# Fitting an antibody to a Deinococcus monooxygenase

A surface that mixes carboxylates, amides and hydrophobic side chains poses a chemical problem: a binder must cover the nonpolar parts without stranding polar groups that give up their water. The target here, an antibiotic biosynthesis monooxygenase from Deinococcus, offers such a surface, largely on a helix and nearby loops. The binder is an antibody Fv. All structures and binding outcomes that follow are computed, and none is measured.

Target sequence: MILSHGTLTFPAAPLDTARSMMRDLAAQTRTEPGCLLYQVSENLETPGGFIISEQWESMDAMQVHLNQPEVGELVEKVKGMGVNDLSITAWSAGEATKIM

Starting design: VH: QVQLQESGPGLVKPSETLSLTCAVSGYSISSKNLLGWIRQPPGKGLEWIGSIYGLSKTYYNPSLKSRVTISVDTSKNQFSLKLSSVTAADTAVYYCAGKDLSDSEKTNWGQGTLVTVSS VL: QSVLTQPPSVSAAPGQKVTISCSGSSSNVIFLVLSWYQQLPGTAPKLLIYDNSKRPSGIPDRFSGSKSGTSATLGITGLQTGDEADYYCGTIASTYGNVFGGGTKLEIK

This is the structural model for those sequences.
Amino acid sequence: MILSHGTLTFPAAPLDTARSMMRDLAAQTRTEPGCLLYQVSENLETPGGFIISEQWESMDAMQVHLNQPEVGELVEKVKGMGVNDLSITAWSAGEATKIM
Amino acid sequence: QVQLQESGPGLVKPSETLSLTCAVSGYSISSKNLLGWIRQPPGKGLEWIGSIYGLSKTYYNPSLKSRVTISVDTSKNQFSLKLSSVTAADTAVYYCAGKDLSDSEKTNWGQGTLVTVSS
Amino acid sequence: QSVLTQPPSVSAAPGQKVTISCSGSSSNVIFLVLSWYQQLPGTAPKLLIYDNSKRPSGIPDRFSGSKSGTSATLGITGLQTGDEADYYCGTIASTYGNVFGGGTKLEIK
């Protein structure tokens, strides 16, 4: 199982377009093969900051997702809105332990 | 035991459509599969033709300029390649391949079938 | 045009070690993982390495893979005459471009 953490910041208000785009991305990505979780959240401490939490069954599933033309177009659109800090990191996870 | 097997005409005339089918045995084709076609001209390297993802989304090598159609028939447990307007440059061994996106180790290739484009 | 570059050939004696490189060019393709394939003459490609460094069941540990940034390496130790083949880096887990390297011929002399 693959865990992923992504962050990006939209520097300009209003954020309605950014929220709509990120909501649509998450909804579509959840339907993709091998996607176990895809959540987008706003950062309470960073105005315009978004956090992306992902779980994938395999690196191959995540790689196919990332290389879809639609995802590449979204990344370019996001950059055109002034985002210059997009960062995504993934880890291979061991067994999960439920804490609560 | 998983097997992929290509079938179709070994000889195709120039300007016509190359049509191949890959029969899958050992598992049922599902949305978790990435299914693809790869070719190899005689004495040359492997060239990815295209893939079908989630049973419906298709992605093609730009060098083939949308001459390619890949489709899946889940009722027959098969997927297919059509390559239109062929020339002698399309003469190659054609391989089908499948990958399970839930398990990166599970990648299978067919044996390959030679298709010659000639008058 | 391929987005992965391999040397056209490498050679070594039986029992020796060889490495085969694979370099990604700057492009619109993100390679989290690469695979390595062995193609013996007249046969379909066979998966040797997946997820950059993992071996499928039945692949001996004298085959190894690694990746650092945009560069990947296949290592083969204890070379045998039966290892004479073409070796490809690439992936079928892609929606984009020609995702196989040009191939490397391994000659055992």
């Amino acid at each position: 199982m693959i865990l992923s953490h992504g962050t990006l910041t939209f520097p300009a208000a209003p954020l309605d377009t950014a929220r709509s785009m990120m909501r649509d991305l998450a909804a579509q990505t959840r339907t993709e093969p091998g996607c176990l979780l895809y959540q987008v959240s706003e950062n309470l401490e960073t105005p315009g900051g978004f956090i992306i939490s992902e779980q994938w069954e395999s690196m191959d599933a995540m790689q196919v997702h990332l290389n879809q033309p639609e995802v590449g177009e979204l990344v370019e659109k996001v950059k055109g809105m002034g985002v210059n800090d997009l960062s995504i990191t993934a880890w291979s996870a061991g067994e999960a332990t439920k804490i609560m | 035991q998983v097997q992929l097997q290509e079938s179709g005409p070994g000889l195709v005339k120039p300007s016509e459509t190359l049509s191949l089918t890959c029969a899958v045995s050992g598992y049922s084709i599902s949305s978790k599969n990435l299914l693809g076609w790869i070719r190899q001209p005689p004495g040359k390297g492997l060239e990815w033709i295209g893939s079908i993802y989630g049973l419906s989304k298709t992605y093609y090598n730009p060098s083939l300029k949308s001459r390619v159609t890949i489709s899946v028939d889940t009722s027959k447990n098969q997927f297919s390649l059509k390559l239109s307007s062929v020339t002698a440059a399309d003469t190659a061994v054609y391989y089908c391949a499948g990958k399970d996106l839930s398990d990166s180790e599970k990648t299978n290739w067919g044996q390959g079938t030679l298709v010659t484009v000639s008058s | 045009q391929s987005v992965l570059t391999q040397p056209p050939s490498v050679s070594a004696a039986p029992g020796q070690k060889v490495t085969i490189s694979c370099s990604g060019s700057s492009s619109n393709v993100i390679f989290l993982v690469l695979s390595w394939y062995q193609q013996l003459p007249g046969t379909a490609p066979k998966l040797l390495i997946y997820d950059n460094s993992k071996r499928p069941s039945g692949i001996p540990d004298r085959f190894s893979g690694s990746k650092s940034g945009t560069s990947a390496t296949l290592g083969i130790t204890g070379l045998q005459t039966g290892d004479e083949a073409d070796y490809y880096c690439g992936t079928i887990a892609s929606t984009y471009g020609n995702v196989f390297g040009g191939g490397t011929k391994l000659e055992i002399k």

Binder residues are marked HC (heavy chain) or LC (light chain) and numbered sequentially along each chain; unmarked residues belong to the target. Initially, HC K99 and HC S104 engage D60, HC K32 pairs with E57, and CDR-H2 reaches P33, V64 and Q68. CDR-L1 lies along M59, M62, Q63 and L66. Each design is compared with the baseline, the best design so far.

## HC Y59F and LC V29G

HC Y59, in CDR-H2, hydrogen-bonds to Q68 and packs against P69. LC V29, in CDR-L1, grazes N67. With both replaced, predicted binding is improved, and this design becomes the baseline.

HC F59 rests on V64 and Q68, while LC G29 makes no lasting contact. LC D51 gains packing against M59, and LC I30 loses its backbone hydrogen bond to N67. Without its hydroxyl, the ring may sit better beside the nonpolar V64, although either replacement could be responsible.

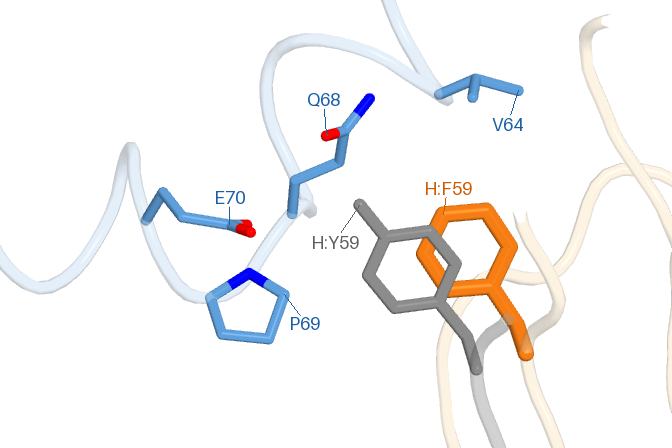
HC Y59F beside V64, Q68, P69 and E70, with the old side chain gray, the new one orange and target residues blue. Only one of the repeated predictions is pictured each time, with dashes for its possible hydrogen bonds; the description keeps to bonds found in a majority of the models.

## LC L32K and LC D51P

In this baseline, LC L32 only brushes Q63. LC D51, in CDR-L2, packs against M59 but lies near the like-charged D60. The design comes out far behind in the prediction.

LC K32 still brushes Q63 and LC P51 retains M59, but LC V33 loses M59 and HC S104 shifts its hydrogen bonding to the target backbone. Proline may distort the loop, or lysine may suit its nonpolar surroundings poorly.

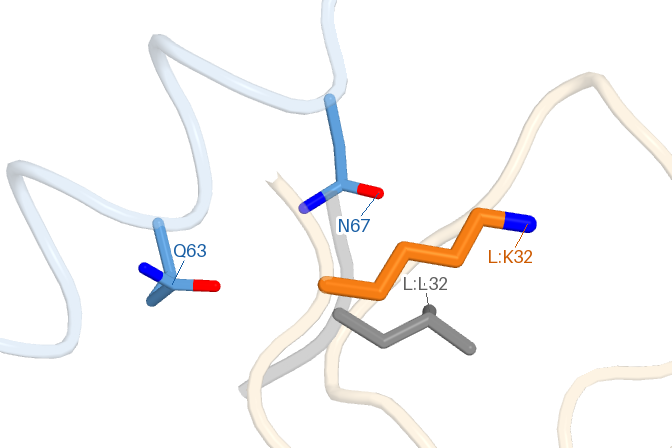
LC L32K near Q63 and N67, with the old binder laid onto the new pose.

## HC K32L and HC G54F

HC K32, in CDR-H1, forms a salt bridge with E57, and HC G54 lightly touches P33. The pair is predicted to impair binding severely.

HC L32 has no stable contact, while HC F54 packs against P33. The added packing probably cannot repay the lost charge pair, though the bulky ring may carry its own cost.

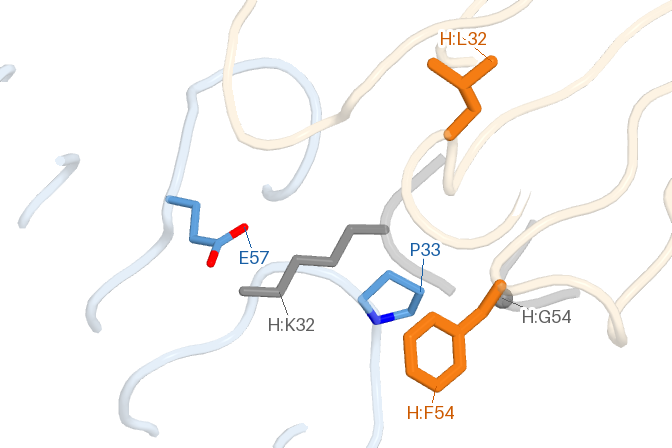
HC G54F and HC K32L with P33 and E57.

## HC L34P and LC D51G

HC L34 skims V64, and LC D51 lies against M59, close to D60. Predicted binding is sharply reduced.

Neither new residue holds a target contact. Proline restricts a backbone and glycine loosens it, so either could unsettle the binding loops. For a second time, a design relieved of the apparent repulsion from D60 fares poorly.

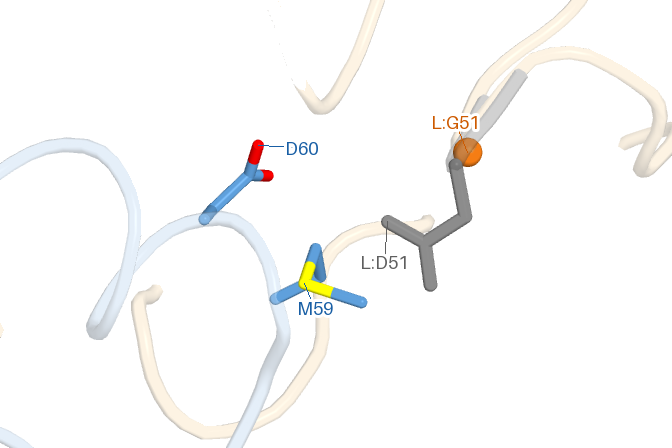
LC D51G beside M59 and D60.

## LC G29V and LC Y96T

Neither LC G29 nor LC Y96, in CDR-L3, has a persistent target contact. Restoring the valine alongside the threonine is predicted to diminish binding.

Both new residues graze N67. Hydrogen bonds form from LC I30 to N67 and from LC T91 to Q63, but LC D51 loses M59. That packing may matter more than the added bonds.

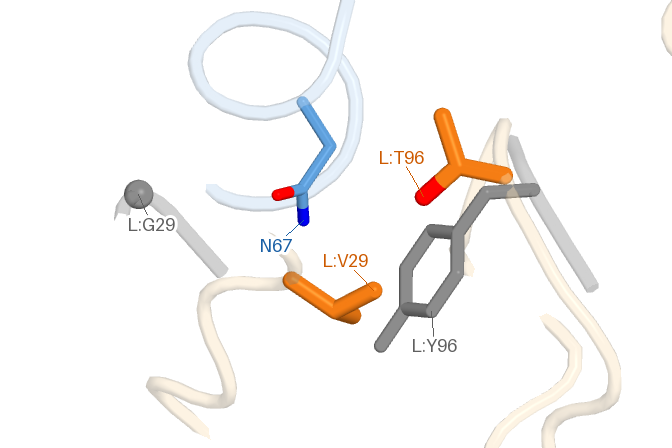
LC G29V and LC Y96T near N67, with the old binder laid onto the new pose.

## HC Y53K, HC L101M and HC S102F

HC Y53 covers P33 and V64. In CDR-H3, HC L101 packs against D60 and A61 and makes a backbone hydrogen bond to S58, while HC S102 rests on E57. This design falls far behind in the prediction.

The model cannot place it reliably, so its contacts are unknown. Changing these neighboring supports together may remove too much of the fit.

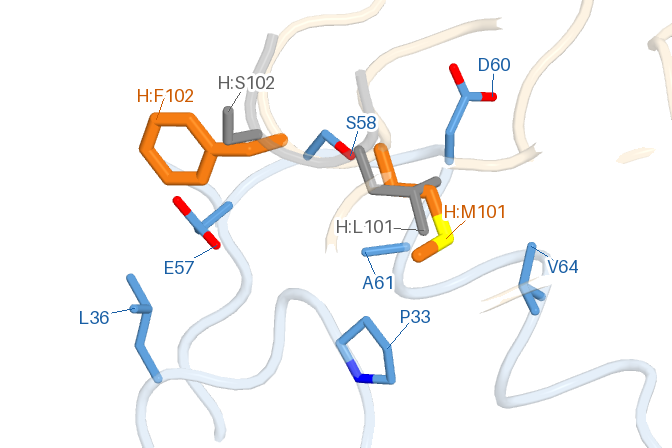
HC L101M and HC S102F, laid onto the earlier pose, near P33, E57, S58, D60 and A61.

## HC L101Y, LC I30S and LC L32F

HC L101 sits on D60 and A61, bonded through its backbone to S58. LC I30 and LC L32 lightly touch N67 and Q63, respectively. Predicted binding is greatly reduced.

LC F32 packs against M59, M62, Q63 and L66, and LC S30 makes a backbone hydrogen bond to N67. However, HC Y101 loses the bond to S58, and the contacts of HC K57 with E70, HC S102 with E57 and HC S104 with D60 disappear. The larger rings may gain local packing by displacing the heavy chain.

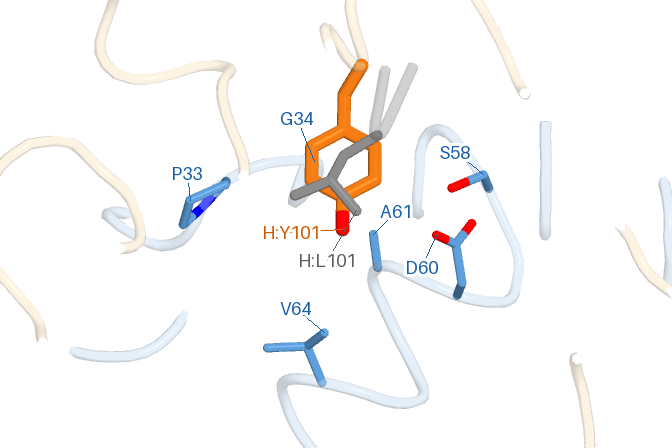
HC L101Y among P33, G34, S58, D60, A61 and V64.

## HC L101R, LC F31Y and LC V33T

HC L101 contacts S58, D60 and A61, and LC F31 brushes Q63. LC V33 packs against M59 and Q63, with a backbone hydrogen bond to the latter. The replacements are predicted to diminish binding greatly.

No reliable binding geometry emerges. All three add polarity, which may be costly where leucine and valine provide close packing, even with acidic residues near the arginine.

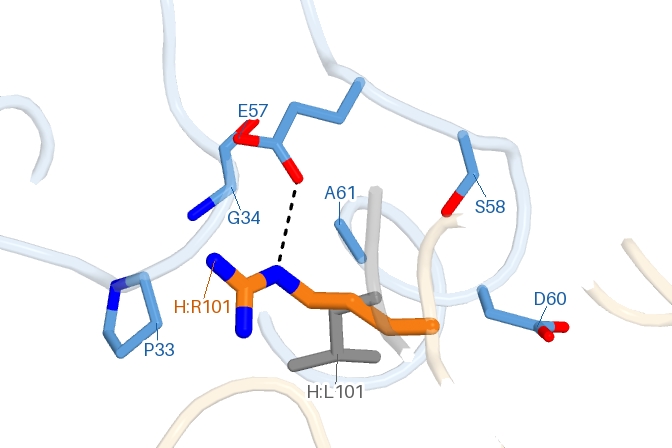
HC L101R with P33, G34, E57, S58, D60 and A61.

## HC F59Y and LC T95A

HC F59 lies on V64 and Q68, while LC T95, in CDR-L3, grazes N67. The design comes out behind in the prediction.

HC Y59 now scarcely reaches Q68, and LC A95 still grazes N67. LC I30 regains its bond to N67 as LC D51 loses M59. Weaker ring packing is a plausible cause, though the alanine may contribute.

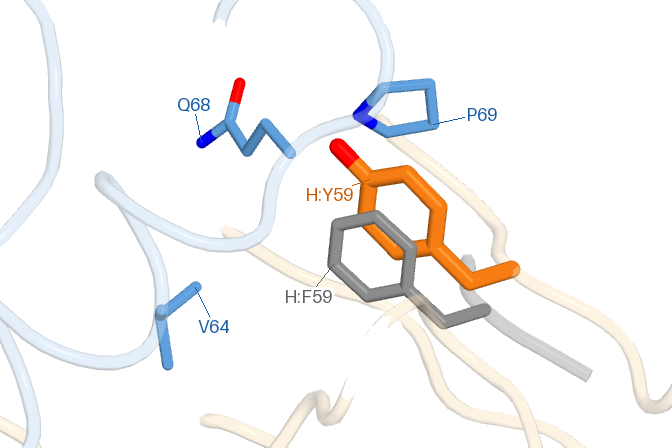
HC F59Y beside V64, Q68 and P69.

## HC K32R and LC T95L

HC K32 pairs with E57, and LC T95 has only a glancing contact with N67. Predicted binding is reduced.

HC R32 keeps the salt bridge, LC L95 packs against V64 and Q68, and LC Y96 gains a hydrogen bond to the N67 backbone. These apparently favorable contacts do not explain the result.

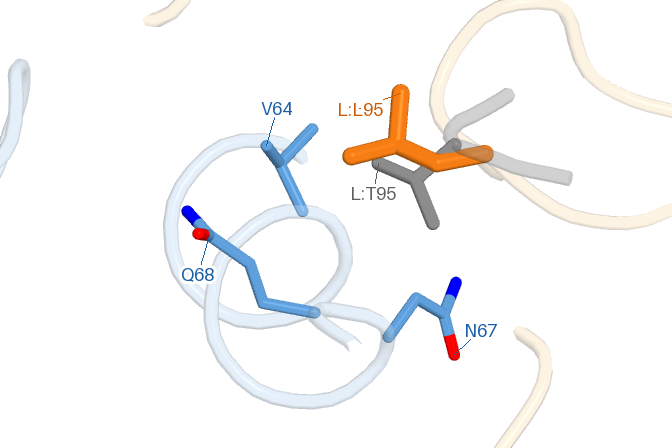
LC T95L with V64, N67 and Q68.

## HC L34V and HC Y53K

HC L34 just reaches V64, and HC Y53 packs against P33 and V64. These replacements are predicted to impair binding badly.

HC V34 loses contact. HC K53 reaches both nonpolar residues and hydrogen-bonds to Q68, but a flexible, charged chain probably covers them less well than a ring. The shorter valine may also weaken loop support.

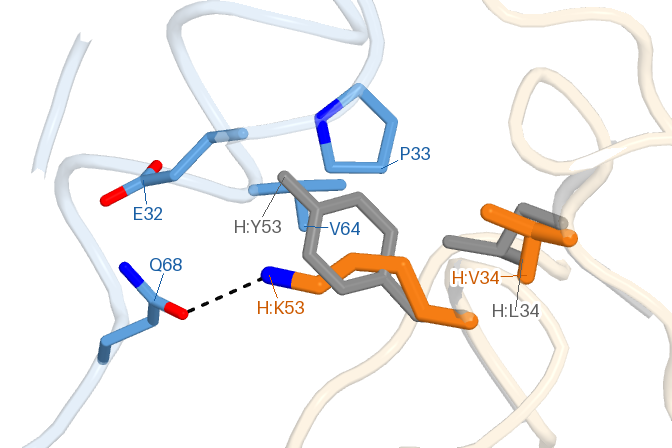
HC Y53K and HC L34V near E32, P33, V64 and Q68.

## HC Y53L and HC S104Y

HC Y53 rests on P33 and V64, while HC S104, in CDR-H3, hydrogen-bonds to D60. The prediction puts this design far behind.

HC L53 retains both packing partners, but HC Y104 finds no stable contact. Tyrosine presumably carries its hydroxyl too far out to replace serine's bond, and leucine may be an imperfect substitute for the ring.

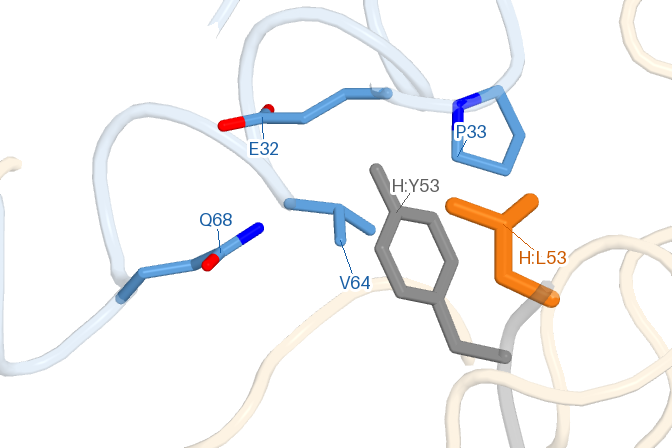
HC Y53L with E32, P33, V64 and Q68.

## HC S104R, LC G29K and LC T91V

HC S104 bonds to D60, LC G29 stays clear of the target, and LC T91 brushes Q63. Predicted binding is strongly reduced.

HC R104 lies against S58 instead of pairing with D60. LC K29 grazes N67, and LC V91 loses contact. Heavy-chain contacts with E57, A61 and E70 also disappear, suggesting that arginine is too long for this position, though its effect is not isolated.

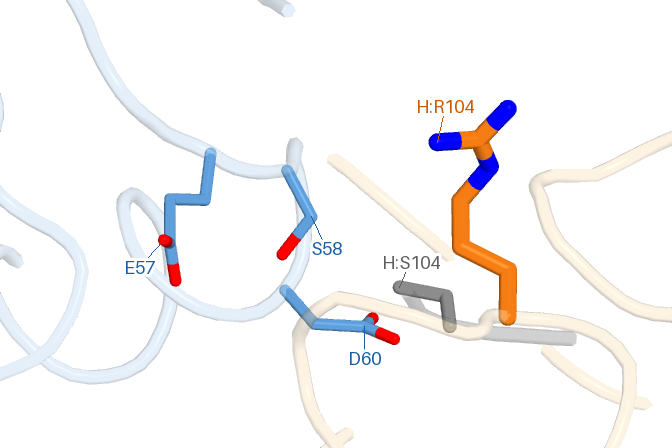
HC S104R near E57, S58 and D60.

## HC F59Y and LC T95S

HC F59 packs against V64 and Q68, and LC T95 skims N67. This combination is predicted to impair binding.

LC S95 hydrogen-bonds to the V64 backbone, while HC Y59 keeps Q68 but loses V64. Both returns to tyrosine give up V64 packing, which supports a preference for phenylalanine, although both also replace LC T95.

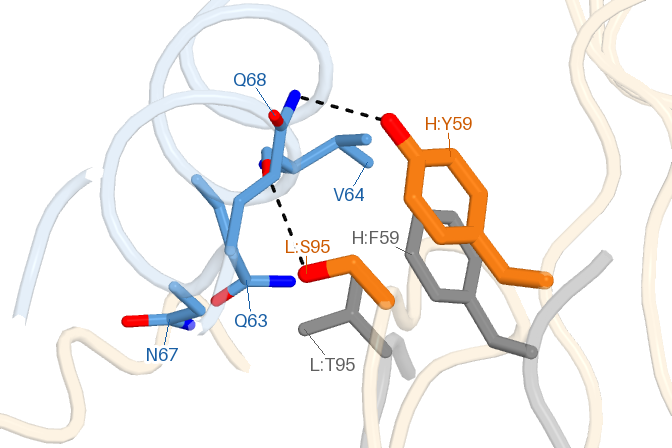
HC F59Y and LC T95S with Q63, V64, N67 and Q68.

## HC G54A, HC S56G and LC N28D

HC G54 lightly touches P33, while HC S56 and LC N28 make no lasting target contact. The replacements are predicted to boost binding, and all three enter the baseline.

None of the new residues holds a contact itself. Instead, LC I92 gains a backbone hydrogen bond to N67, and LC A93 packs against V64. The benefit is probably indirect, through loop shape or seating, and cannot be assigned to one replacement.

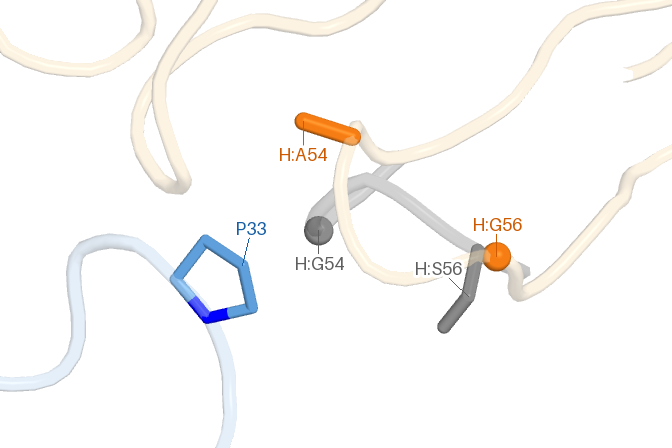
HC G54A and HC S56G near P33.

## HC S102G and LC N52D

HC S102 rests on E57, and LC N52, in CDR-L2, grazes M59. Against the updated baseline, predicted binding is reduced.

HC G102 barely reaches E57, and LC D52 has no stable contact. LC L32 gains packing against Q63, but LC D51 loses M59 and LC I92 loses its bond to N67. Glycine removes contact surface, and another carboxylate may be unwelcome near this acidic site.

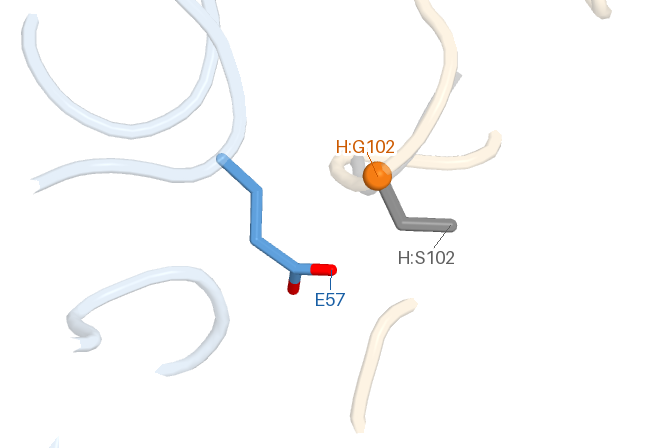
HC S102G beside E57.

## The final design and what the target favors

The best design carries HC G54A, HC S56G, HC Y59F, LC N28D and LC V29G. It comes out far ahead of the start in the prediction, with a confidently modelled interface.

Final sequence: VH: QVQLQESGPGLVKPSETLSLTCAVSGYSISSKNLLGWIRQPPGKGLEWIGSIYALGKTFYNPSLKSRVTISVDTSKNQFSLKLSSVTAADTAVYYCAGKDLSDSEKTNWGQGTLVTVSS VL: QSVLTQPPSVSAAPGQKVTISCSGSSSDGIFLVLSWYQQLPGTAPKLLIYDNSKRPSGIPDRFSGSKSGTSATLGITGLQTGDEADYYCGTIASTYGNVFGGGTKLEIK

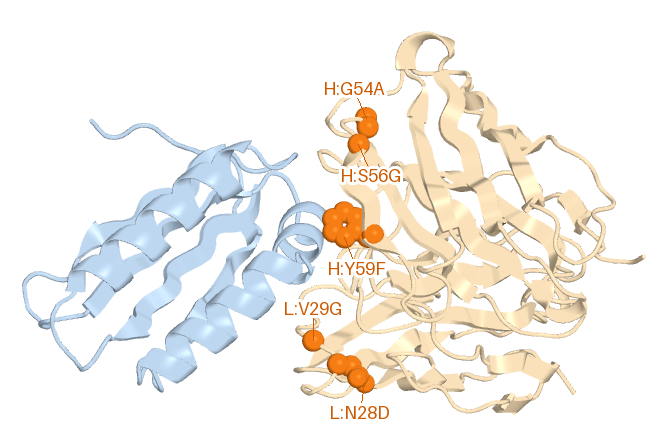
The final complex, with the target pale blue, the binder pale orange and side chains that differ from the start as orange spheres.

Because replacements come in groups, preferences at single positions remain inferences. The predictions favor aromatic cover for P33, V64 and Q68, supplied by HC Y53 and HC F59. Around D60 they favor the positive charge of HC K99, the short hydroxyl side chain of HC S104 and leucine at HC 101. HC S102 rests on E57, and HC K57 engages Q68 and E70. Designs keeping HC K32 also fare better, although its salt bridge is not among the final contacts.

On the light chain, the predictions favor aliphatic side chains: LC I30, LC L32 and LC V33 cover M59, M62 and L66 while making backbone hydrogen bonds to Q63, and LC I92 and LC A93 meet V64. LC D51 appears worth keeping against M59 despite its charge.

The predictions disfavor designs that enlarge the CDR-H3 contact residues, introduce proline at HC 34 or LC 51, or put charge in place of nonpolar packing. They favor preserving the central contacts and making small changes at the rim, since an added contact often accompanies a loss elsewhere.